# Side-chain recognition between a minibinder and a bacterial carbonic anhydrase

The binder covered a patch of helices and loops on a bacterial carbonic anhydrase, where proline, isoleucine and leucine side chains lay among histidines, arginines and aspartates. All structures and binding effects described here were computed, and experiments might show otherwise.

Target sequence: MFDDLMDGNARYAESFDLADMPGQAARGVGIVCCMDSRLDPPAIFDLKVGDAKVLRTPGGRLTPDAHIGLIVGSHVLGIDRIVMLAHTKCAMASGDDTSVIEKVRQTDGTDLSGMRIGSTPDQMAGLRHDVATLRRDPLVAADVCGMVYDVTTGQVERVC

Starting binder, 64 residues: MTEKERAFRKRQEELVALARQKKMTEEQLKEFFRLAHELGFYGNPEMLYLLYDLVYEYEKYGDR

A model of the two together, with the target as the first chain:
Amino acid sequence: MFDDLMDGNARYAESFDLADMPGQAARGVGIVCCMDSRLDPPAIFDLKVGDAKVLRTPGGRLTPDAHIGLIVGSHVLGIDRIVMLAHTKCAMASGDDTSVIEKVRQTDGTDLSGMRIGSTPDQMAGLRHDVATLRRDPLVAADVCGMVYDVTTGQVERVC
Amino acid sequence: MTEKERAFRKRQEELVALARQKKMTEEQLKEFFRLAHELGFYGNPEMLYLLYDLVYEYEKYGDR
């Protein structure tokens, strides 16, 4: 059931004027944040289409795919500064991976044992860890910081 | 498990032990990142997680 998405695209395409937009990040920014639907990372920073690269991961955590994407982006896609963006009231901050795996088992019997999900009850430690990982990687050709978005106020605070 | 993977795991375990004793240096951490790159492990999520685990240990004990 995807007709509503096709209808939305028809409306979007009626006034589309970005055909000449280059693929480089015009403001030099790569953002990694949670998949949470309350987040619109370009809007949070008053950025326009074309200004930034955005990656979404569970809990805004540094996953292997995001890591590779940031390396590549810092060399060939115009990223010279990276924001790791956590947010308040994040589902991936309610427990560790063991607790998430057990919750899924209790819910419907699905066994996710061995999965590295990236959940952590200490969200700030996770954010600091991910920023530290990127900063210590010699292949990452960008400055890195960590920020937290408050879903109740819309405000961002730099943490590291 | 390949010979490269075994060597990488062994080195990771050695560095974790040093981190927990507050003896691991920043240069040793950088060398481990270089080793991962030299061995082709940025394309291997399981091995890449060993980097993440080492950074965790380094930072956890890292008033050193």
């Amino acid at each position: 059931m995807f007709d509503d998405l096709m209808d939305g695209n028809a409306r979007y395409a009626e006034s589309f004027d970005l055909a000449d937009m280059p693929g480089q990040a015009a403001r030099g920014v790569g953002i990694v944040c949670c998949m949470d639907s309350r987040l619109d990372p370009p809007a949070i920073f008053d950025l326009k289409v074309g200004d930034a690269k955005v990656l979404r991961t569970p809990g805004g955590r540094l996953t292997p795919d995001a890591h590779i994407g940031l390396i590549v982006g810092s060399h060939v896609l115009g990223i010279d500064r990276i924001v790791m963006l956590a947010h308040t009231k994040c589902a991936m901050a309610s427990g560790d991976d063991t607790s998430v795996i057990e919750k899924v088992r209790q819910t419907d019997g699905t066994d996710l044992s061995g999965m590295r999900i990236g959940s952590t009850p200490d969200q700030m430690a996770g954010l600091r860890h991910d920023v530290a990982t990127l900063r210590r990687d010699p292949l990452v050709a960008a400055d890195v910081c960590g920020m937290v978005y408050d879903v109740t106020t819309g405000q961002v605070e730099r943490v590291c | 498990m390949t010979e490269k993977e075994r060597a990488f795991r062994k080195r990771q375990e050695e560095l974790v032990a040093l981190a927990r004793q507050k003896k691991m240096t920043e240069e040793q951490l950088k060398e481990f990142f270089r080793l991962a790159h030299e061995l082709g492990f940025y394309g291997n999520p399981e091995m890449l997680y060993l980097l993440y685990d080492l950074v965790y240990e380094y930072e956890k004990y890292g008033d050193r």

Helix 2 of the binder lay against target R136 to L139, and the following loop reached target I71 and D137. Helix 3 ran past target P64, H67 and R116 toward H129 and T133. Each mutant was made from, and compared with, the best binder so far, called the parent.

## Y42W and Y52R

Binder Y42, in the loop, touched target I71 and L139 and hydrogen-bonded to D137. Y52, in helix 3, hydrogen-bonded to target H67 and H129. Relative to the parent, the mutations seemed to disfavor complex formation in the prediction. No reliable pose emerged, so neither replacement could be singled out.

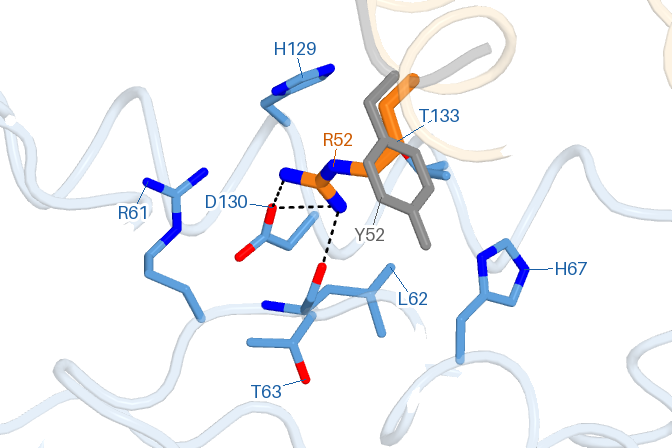
Y52R near target R61, H67, H129 and T133, with the old side chain gray, the new one orange and target residues blue. These views use one predicted model apiece and draw its polar contacts as dashes; the text goes by what most predictions agree on, which may be fewer bonds.

## Q28D, L29V and Y56L

In helix 2, Q28 had no lasting partner and L29 touched target R136; in helix 3, Y56 rested on target H129. The mutant was predicted to bind less strongly than the parent. It could not be placed with confidence, leaving the cause open.

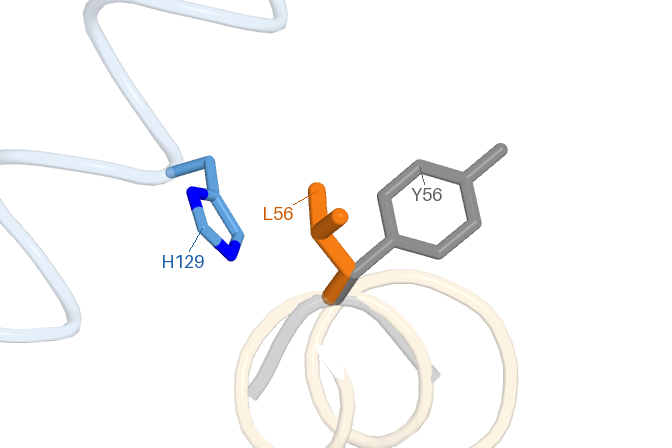
Y56L beside target H129, with the mutant laid onto the parent's pose.

## L48M

Binder L48, in helix 3, lay against target P64. Methionine here tended to improve predicted binding, and L48M was carried forward. M48 kept that contact, while binder Y42 gained one with target H67. The unbranched, more flexible chain may have fitted this surface better than leucine.

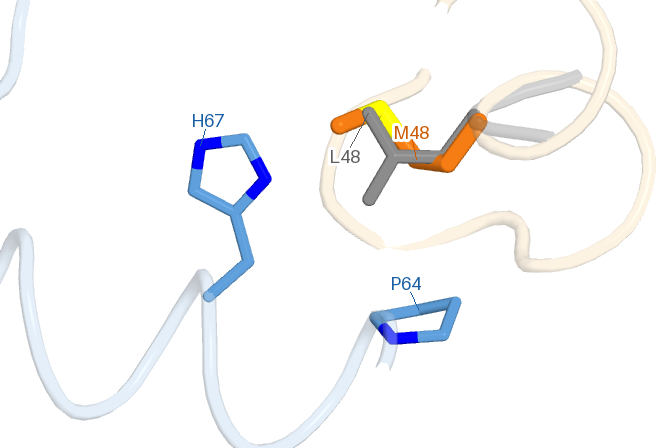
L48M beside target P64 and H67.

## E26R, H37Y and V55I

In helix 2, E26 formed a salt bridge with target R136 and H37 touched target L139; V55, in helix 3, met target H129 and T133. With these mutations, computed affinity slipped. Y37 and I55 kept their partners, but R26 put a positive charge beside target R136, and binder Y56 lost its backbone hydrogen bond to target H129. Repulsion was a plausible, unisolated cause.

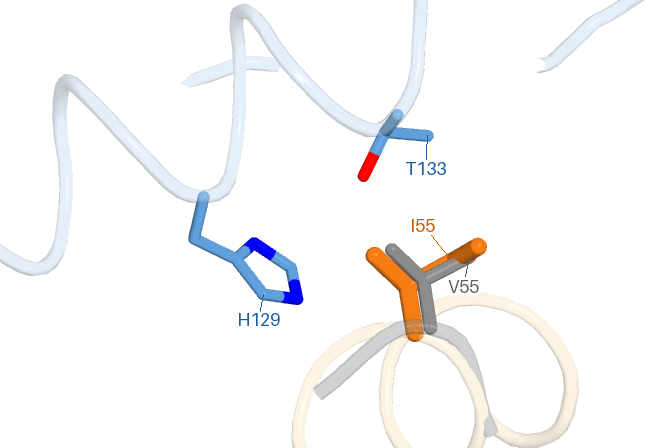
V55I beside target H129 and T133.

## M24L and L29V

Binder M24, in a loop, made no persistent contact, whereas L29 leaned on target R136. Modelled binding improved over the parent, and both mutations were kept. V29 still touched that arginine and L24 remained free, while binder E26, M48 and V55 gained packing against target R136, I68 and A132, respectively. Either mutation may have let the helices settle differently.

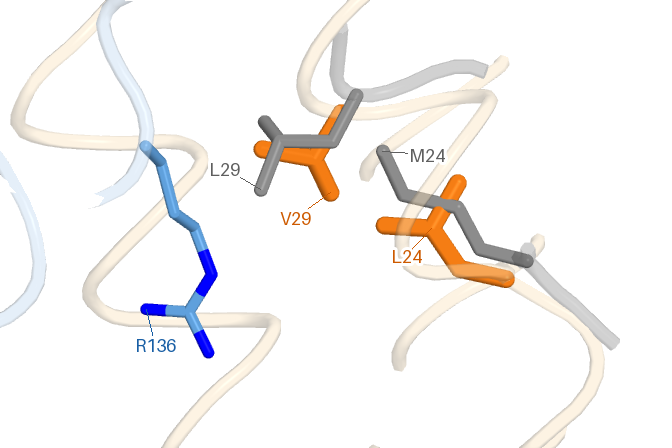
L29V and M24L, shown with target R136.

## Y42N and Y58I

Binder Y42 spanned target I71, D137 and L139, and Y58, in helix 3, lay against target R136. The pair was expected to weaken binding greatly. N42 held no stable contact, and I58 only grazed the arginine. The smaller side chains probably lacked the reach of the rings, and a new hydrogen bond from binder H37 to target D137 did not compensate.

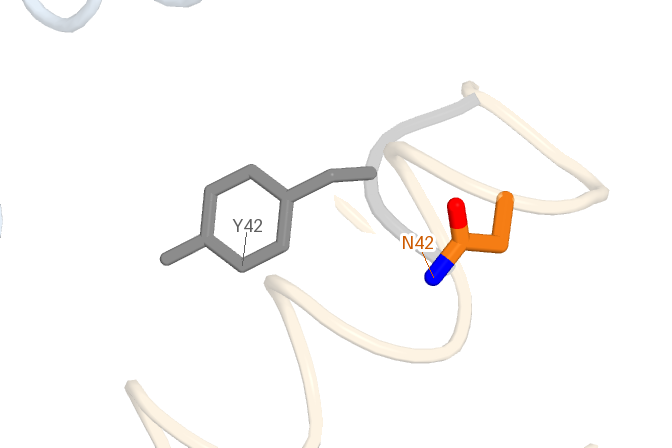
Y42N, with the parent laid onto the mutant's pose and no target residue near enough to draw.

## P45K and E59Q

Near opposite ends of helix 3, P45 touched target P64, and E59 met target A132 and paired with R136. The mutations appeared to disfavor the modelled complex strongly. The binder took a different pose, with K45 disengaged and Q59 brushing the region around target H67. Loss of either the proline packing or the salt bridge could have unseated it.

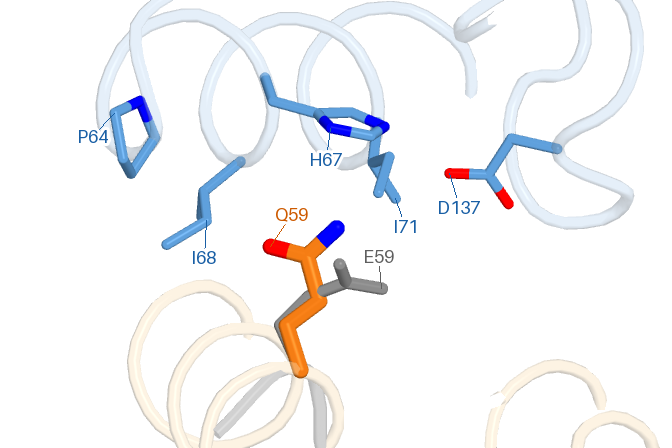
E59Q near target P64, H67, I68, I71 and D137, with the parent laid onto the mutant's pose.

## K30D and M48L

K30, in helix 2, scarcely reached target R136 and P138, while binder M48 covered target P64, H67 and I68. This mutant was computed to bind less strongly than the parent. L48 lacked the histidine contact, and D30 formed a salt bridge with target R136 as binder E59 lost its own. The new ion pair may merely have displaced an existing one; the result also agreed with the earlier preference for methionine.

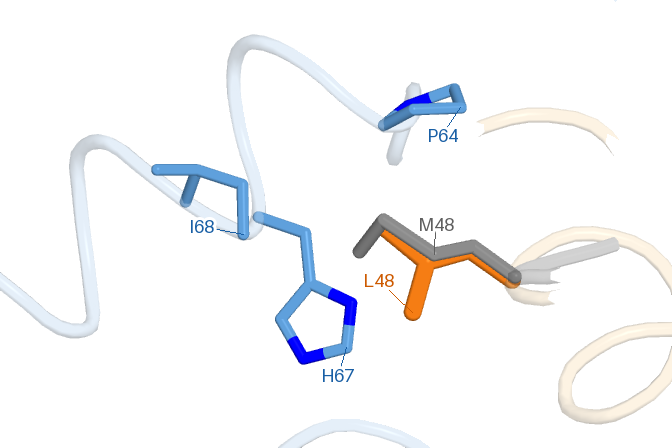
M48L beside target P64, H67 and I68.

## F33W and L39N

In helix 2, F33 sat on target T133, D137 and P138, and L39 had no regular partner. Together the mutations worsened predicted binding sharply. W33 reached target H67 but left P138. The larger ring may have fitted poorly, although asparagine could also have destabilized the binder's helix.

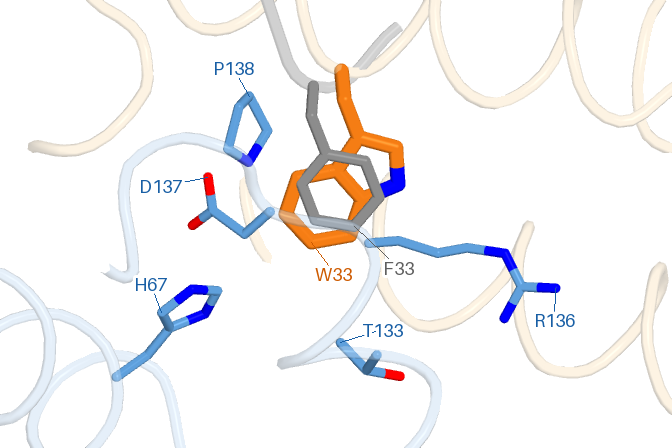
F33W among target H67, T133, R136, D137 and P138.

## H37Q and M48W

Binder H37 rested on target L139, and M48 on target P64, H67 and I68. With both replaced, computed affinity fell steeply. There was no dependable pose from which to apportion the loss.

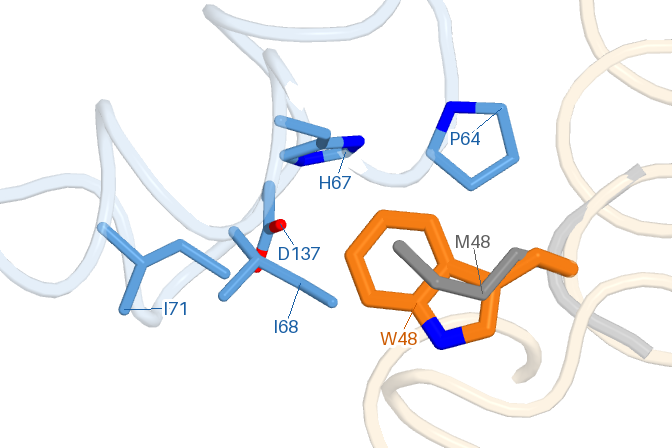
M48W near target P64, H67, I68, I71 and D137.

## F33W and Y49E

Binder F33 lay across target T133, D137 and P138, while Y49, in helix 3, touched target P64 and R116. Modelled binding deteriorated markedly, and the binder's placement was uncertain. A second loss involving F33W cast suspicion on the bulkier ring without isolating it.

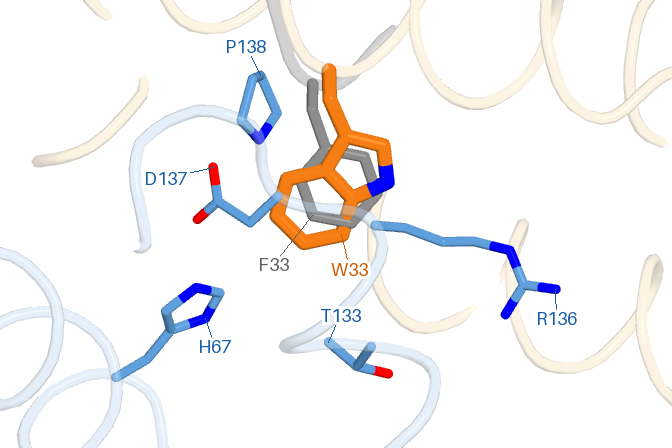
F33W with target H67, T133 and R136 to P138.

## M48W and Y56Q

Binder M48 contacted target P64, H67 and I68; Y56 met target H129 through packing and a backbone hydrogen bond. The combination was expected to improve binding and became the parent. W48 spread over target L62, T63, P64 and H67 and hydrogen-bonded to that histidine, while Q56 retained only the packing. The indole's broad face and NH group probably suited this partly polar surface. Its earlier poor showing may therefore have reflected H37Q or that particular pairing.

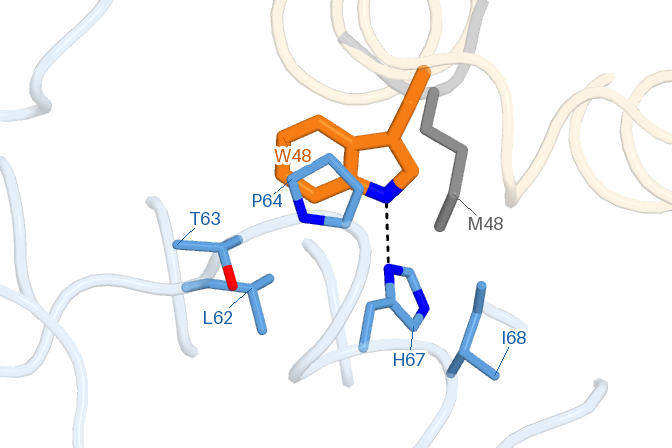
M48W beside target L62, T63, P64, H67 and I68.

## F33W, Q56E and E59D

Binder F33 now touched target T133 and R136 to P138, Q56 lay on target H129, and E59 paired with target R136. Relative to the parent, the mutations seemed to disfavor predicted complex formation heavily. No trustworthy pose was available to explain this. F33W was again suspect, but so were the added charge and the shortened acid.

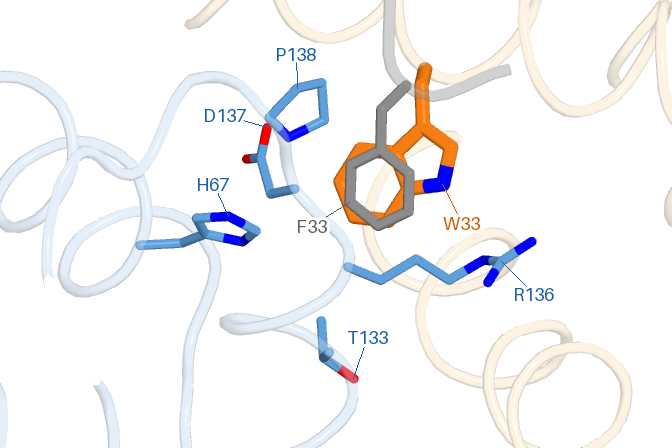
F33W alongside target H67, T133, R136, D137 and P138.

## W48N and Q56L

Binder W48 covered target L62 to P64 and H67, and Q56 touched target H129. The mutant was predicted to bind far less strongly than the parent. L56 kept its partner, but N48 reached only target P64, and binder E26 and Y52 lost polar links to target R136 and R61, respectively. Removing the broad ring was a likely contributor.

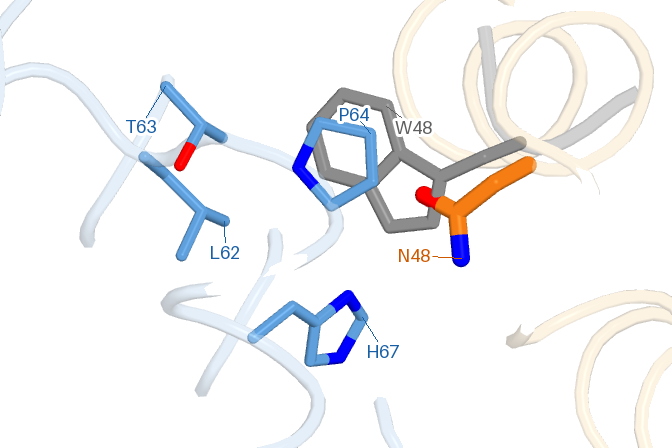
W48N beside target L62, T63, P64 and H67.

## Q56L and G62K

Binder Q56 rested on target H129, whereas binder G62, in the terminal loop, had no sustained contact. These mutations worsened computed binding severely. L56 lay against target I68 instead, and K62 found no partner. Every mutant with L56 had fared poorly, suggesting that a polar group mattered there, though losing glycine could also have strained the loop.

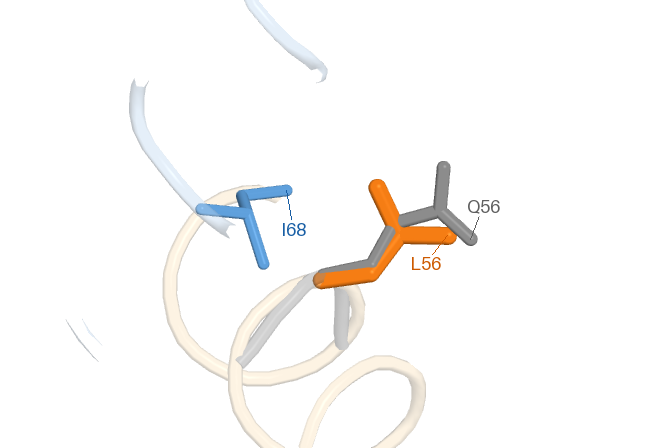
Q56L beside target I68, with the parent laid onto the mutant's pose.

## R34N, Y49D and Q56Y

R34, in helix 2, touched target P138, while binder Y49 and Q56 lay on target R116 and H129, respectively. With these mutations, predicted affinity climbed, and all three were retained. N34 only skimmed the proline, Y56 rested on the histidine, and binder Y52 gained a hydrogen bond to target H129. D49 took over the salt bridge to target R116 from binder D53, perhaps offering a better-placed carboxylate.

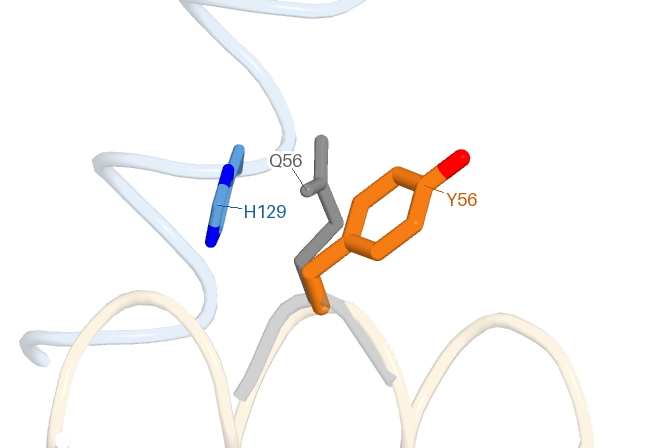
Q56Y beside target H129.

## D49Y

Binder D49 formed an ion pair with target R116. On its return to tyrosine, modelled binding deteriorated greatly. Y49 lay against target P64 and R116, while binder Y42 lost contact with target H67 and I68. This single mutation isolated the value of aspartate in this parent, and suggested that charge pairing served better here than aromatic packing.

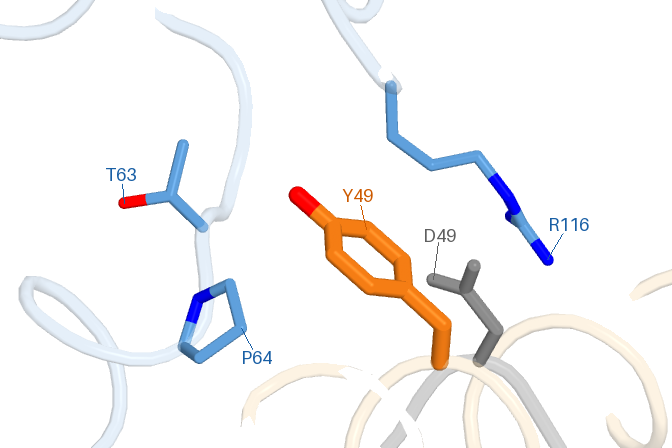
D49Y beside target T63, P64 and R116.

## Y52F and E59F

Binder Y52 hydrogen-bonded to target R61, H129 and D130, and E59 paired with target R136. The two phenylalanines were expected to weaken binding greatly. In an altered pose, F52 met target D65, I68 and G69, and F59 met target H67, I68 and I71. The lost hydroxyl, carboxylate or both had probably helped hold helix 3 in register.

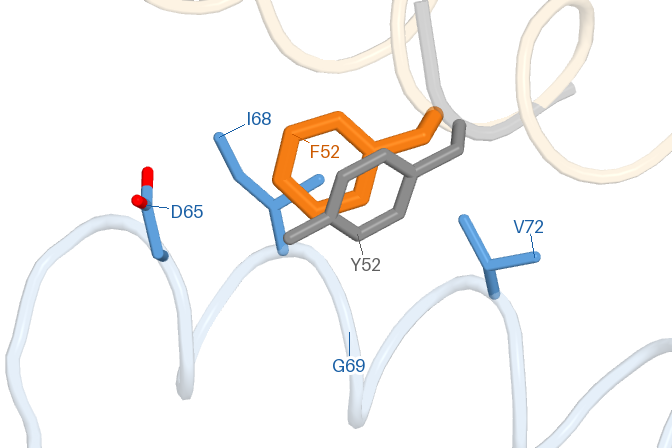
Y52F near target D65, I68, G69 and V72, with the parent laid onto the mutant's pose.

## What the target asked of a binder

The best design overall carried M24L, L29V, R34N, L48W and Y49D. It had a confidently modelled interface and was predicted to bind far better than the start.

Final binder: MTEKERAFRKRQEELVALARQKKLTEEQVKEFFNLAHELGFYGNPEMWDLLYDLVYEYEKYGDR

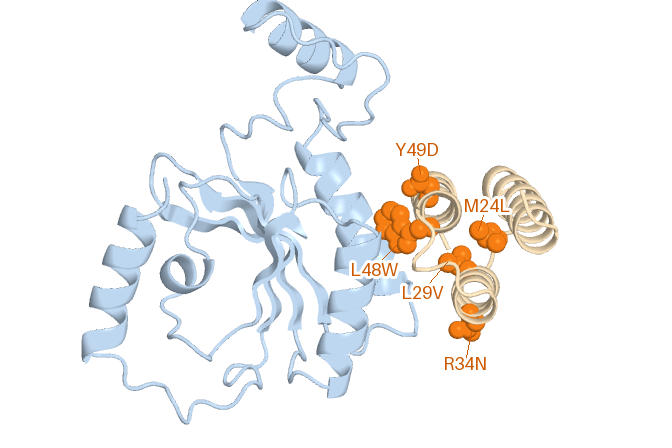
The final complex, with the target pale blue, the binder pale orange and side chains that differ from the start as orange spheres.

The clearest predicted preferences came from single mutations: aspartate over tyrosine at binder position 49, facing target R116, and methionine over leucine at 48, facing target P64. The best design used tryptophan at 48 to cover target L62 to P64 and hydrogen-bond to H67, although it was never tested alone.

Elsewhere the evidence came from combined mutations. The predictions favored tyrosines that both packed and hydrogen-bonded: binder Y42 at target I71, D137 and L139, and binder Y52 at target R61, H129 and D130. They also favored keeping binder F33 against target T133 and P138, H37 against target L139, and a side chain with a polar group at 56, beside target H129. Target R136 was best served by the binder's glutamates at 26 and 59, with Y58 alongside.

The predictions argued against tryptophan at binder position 33, leucine at 56, short side chains at 42 and 48, a positive charge at 26, and removal of the polar groups at 52 and 59.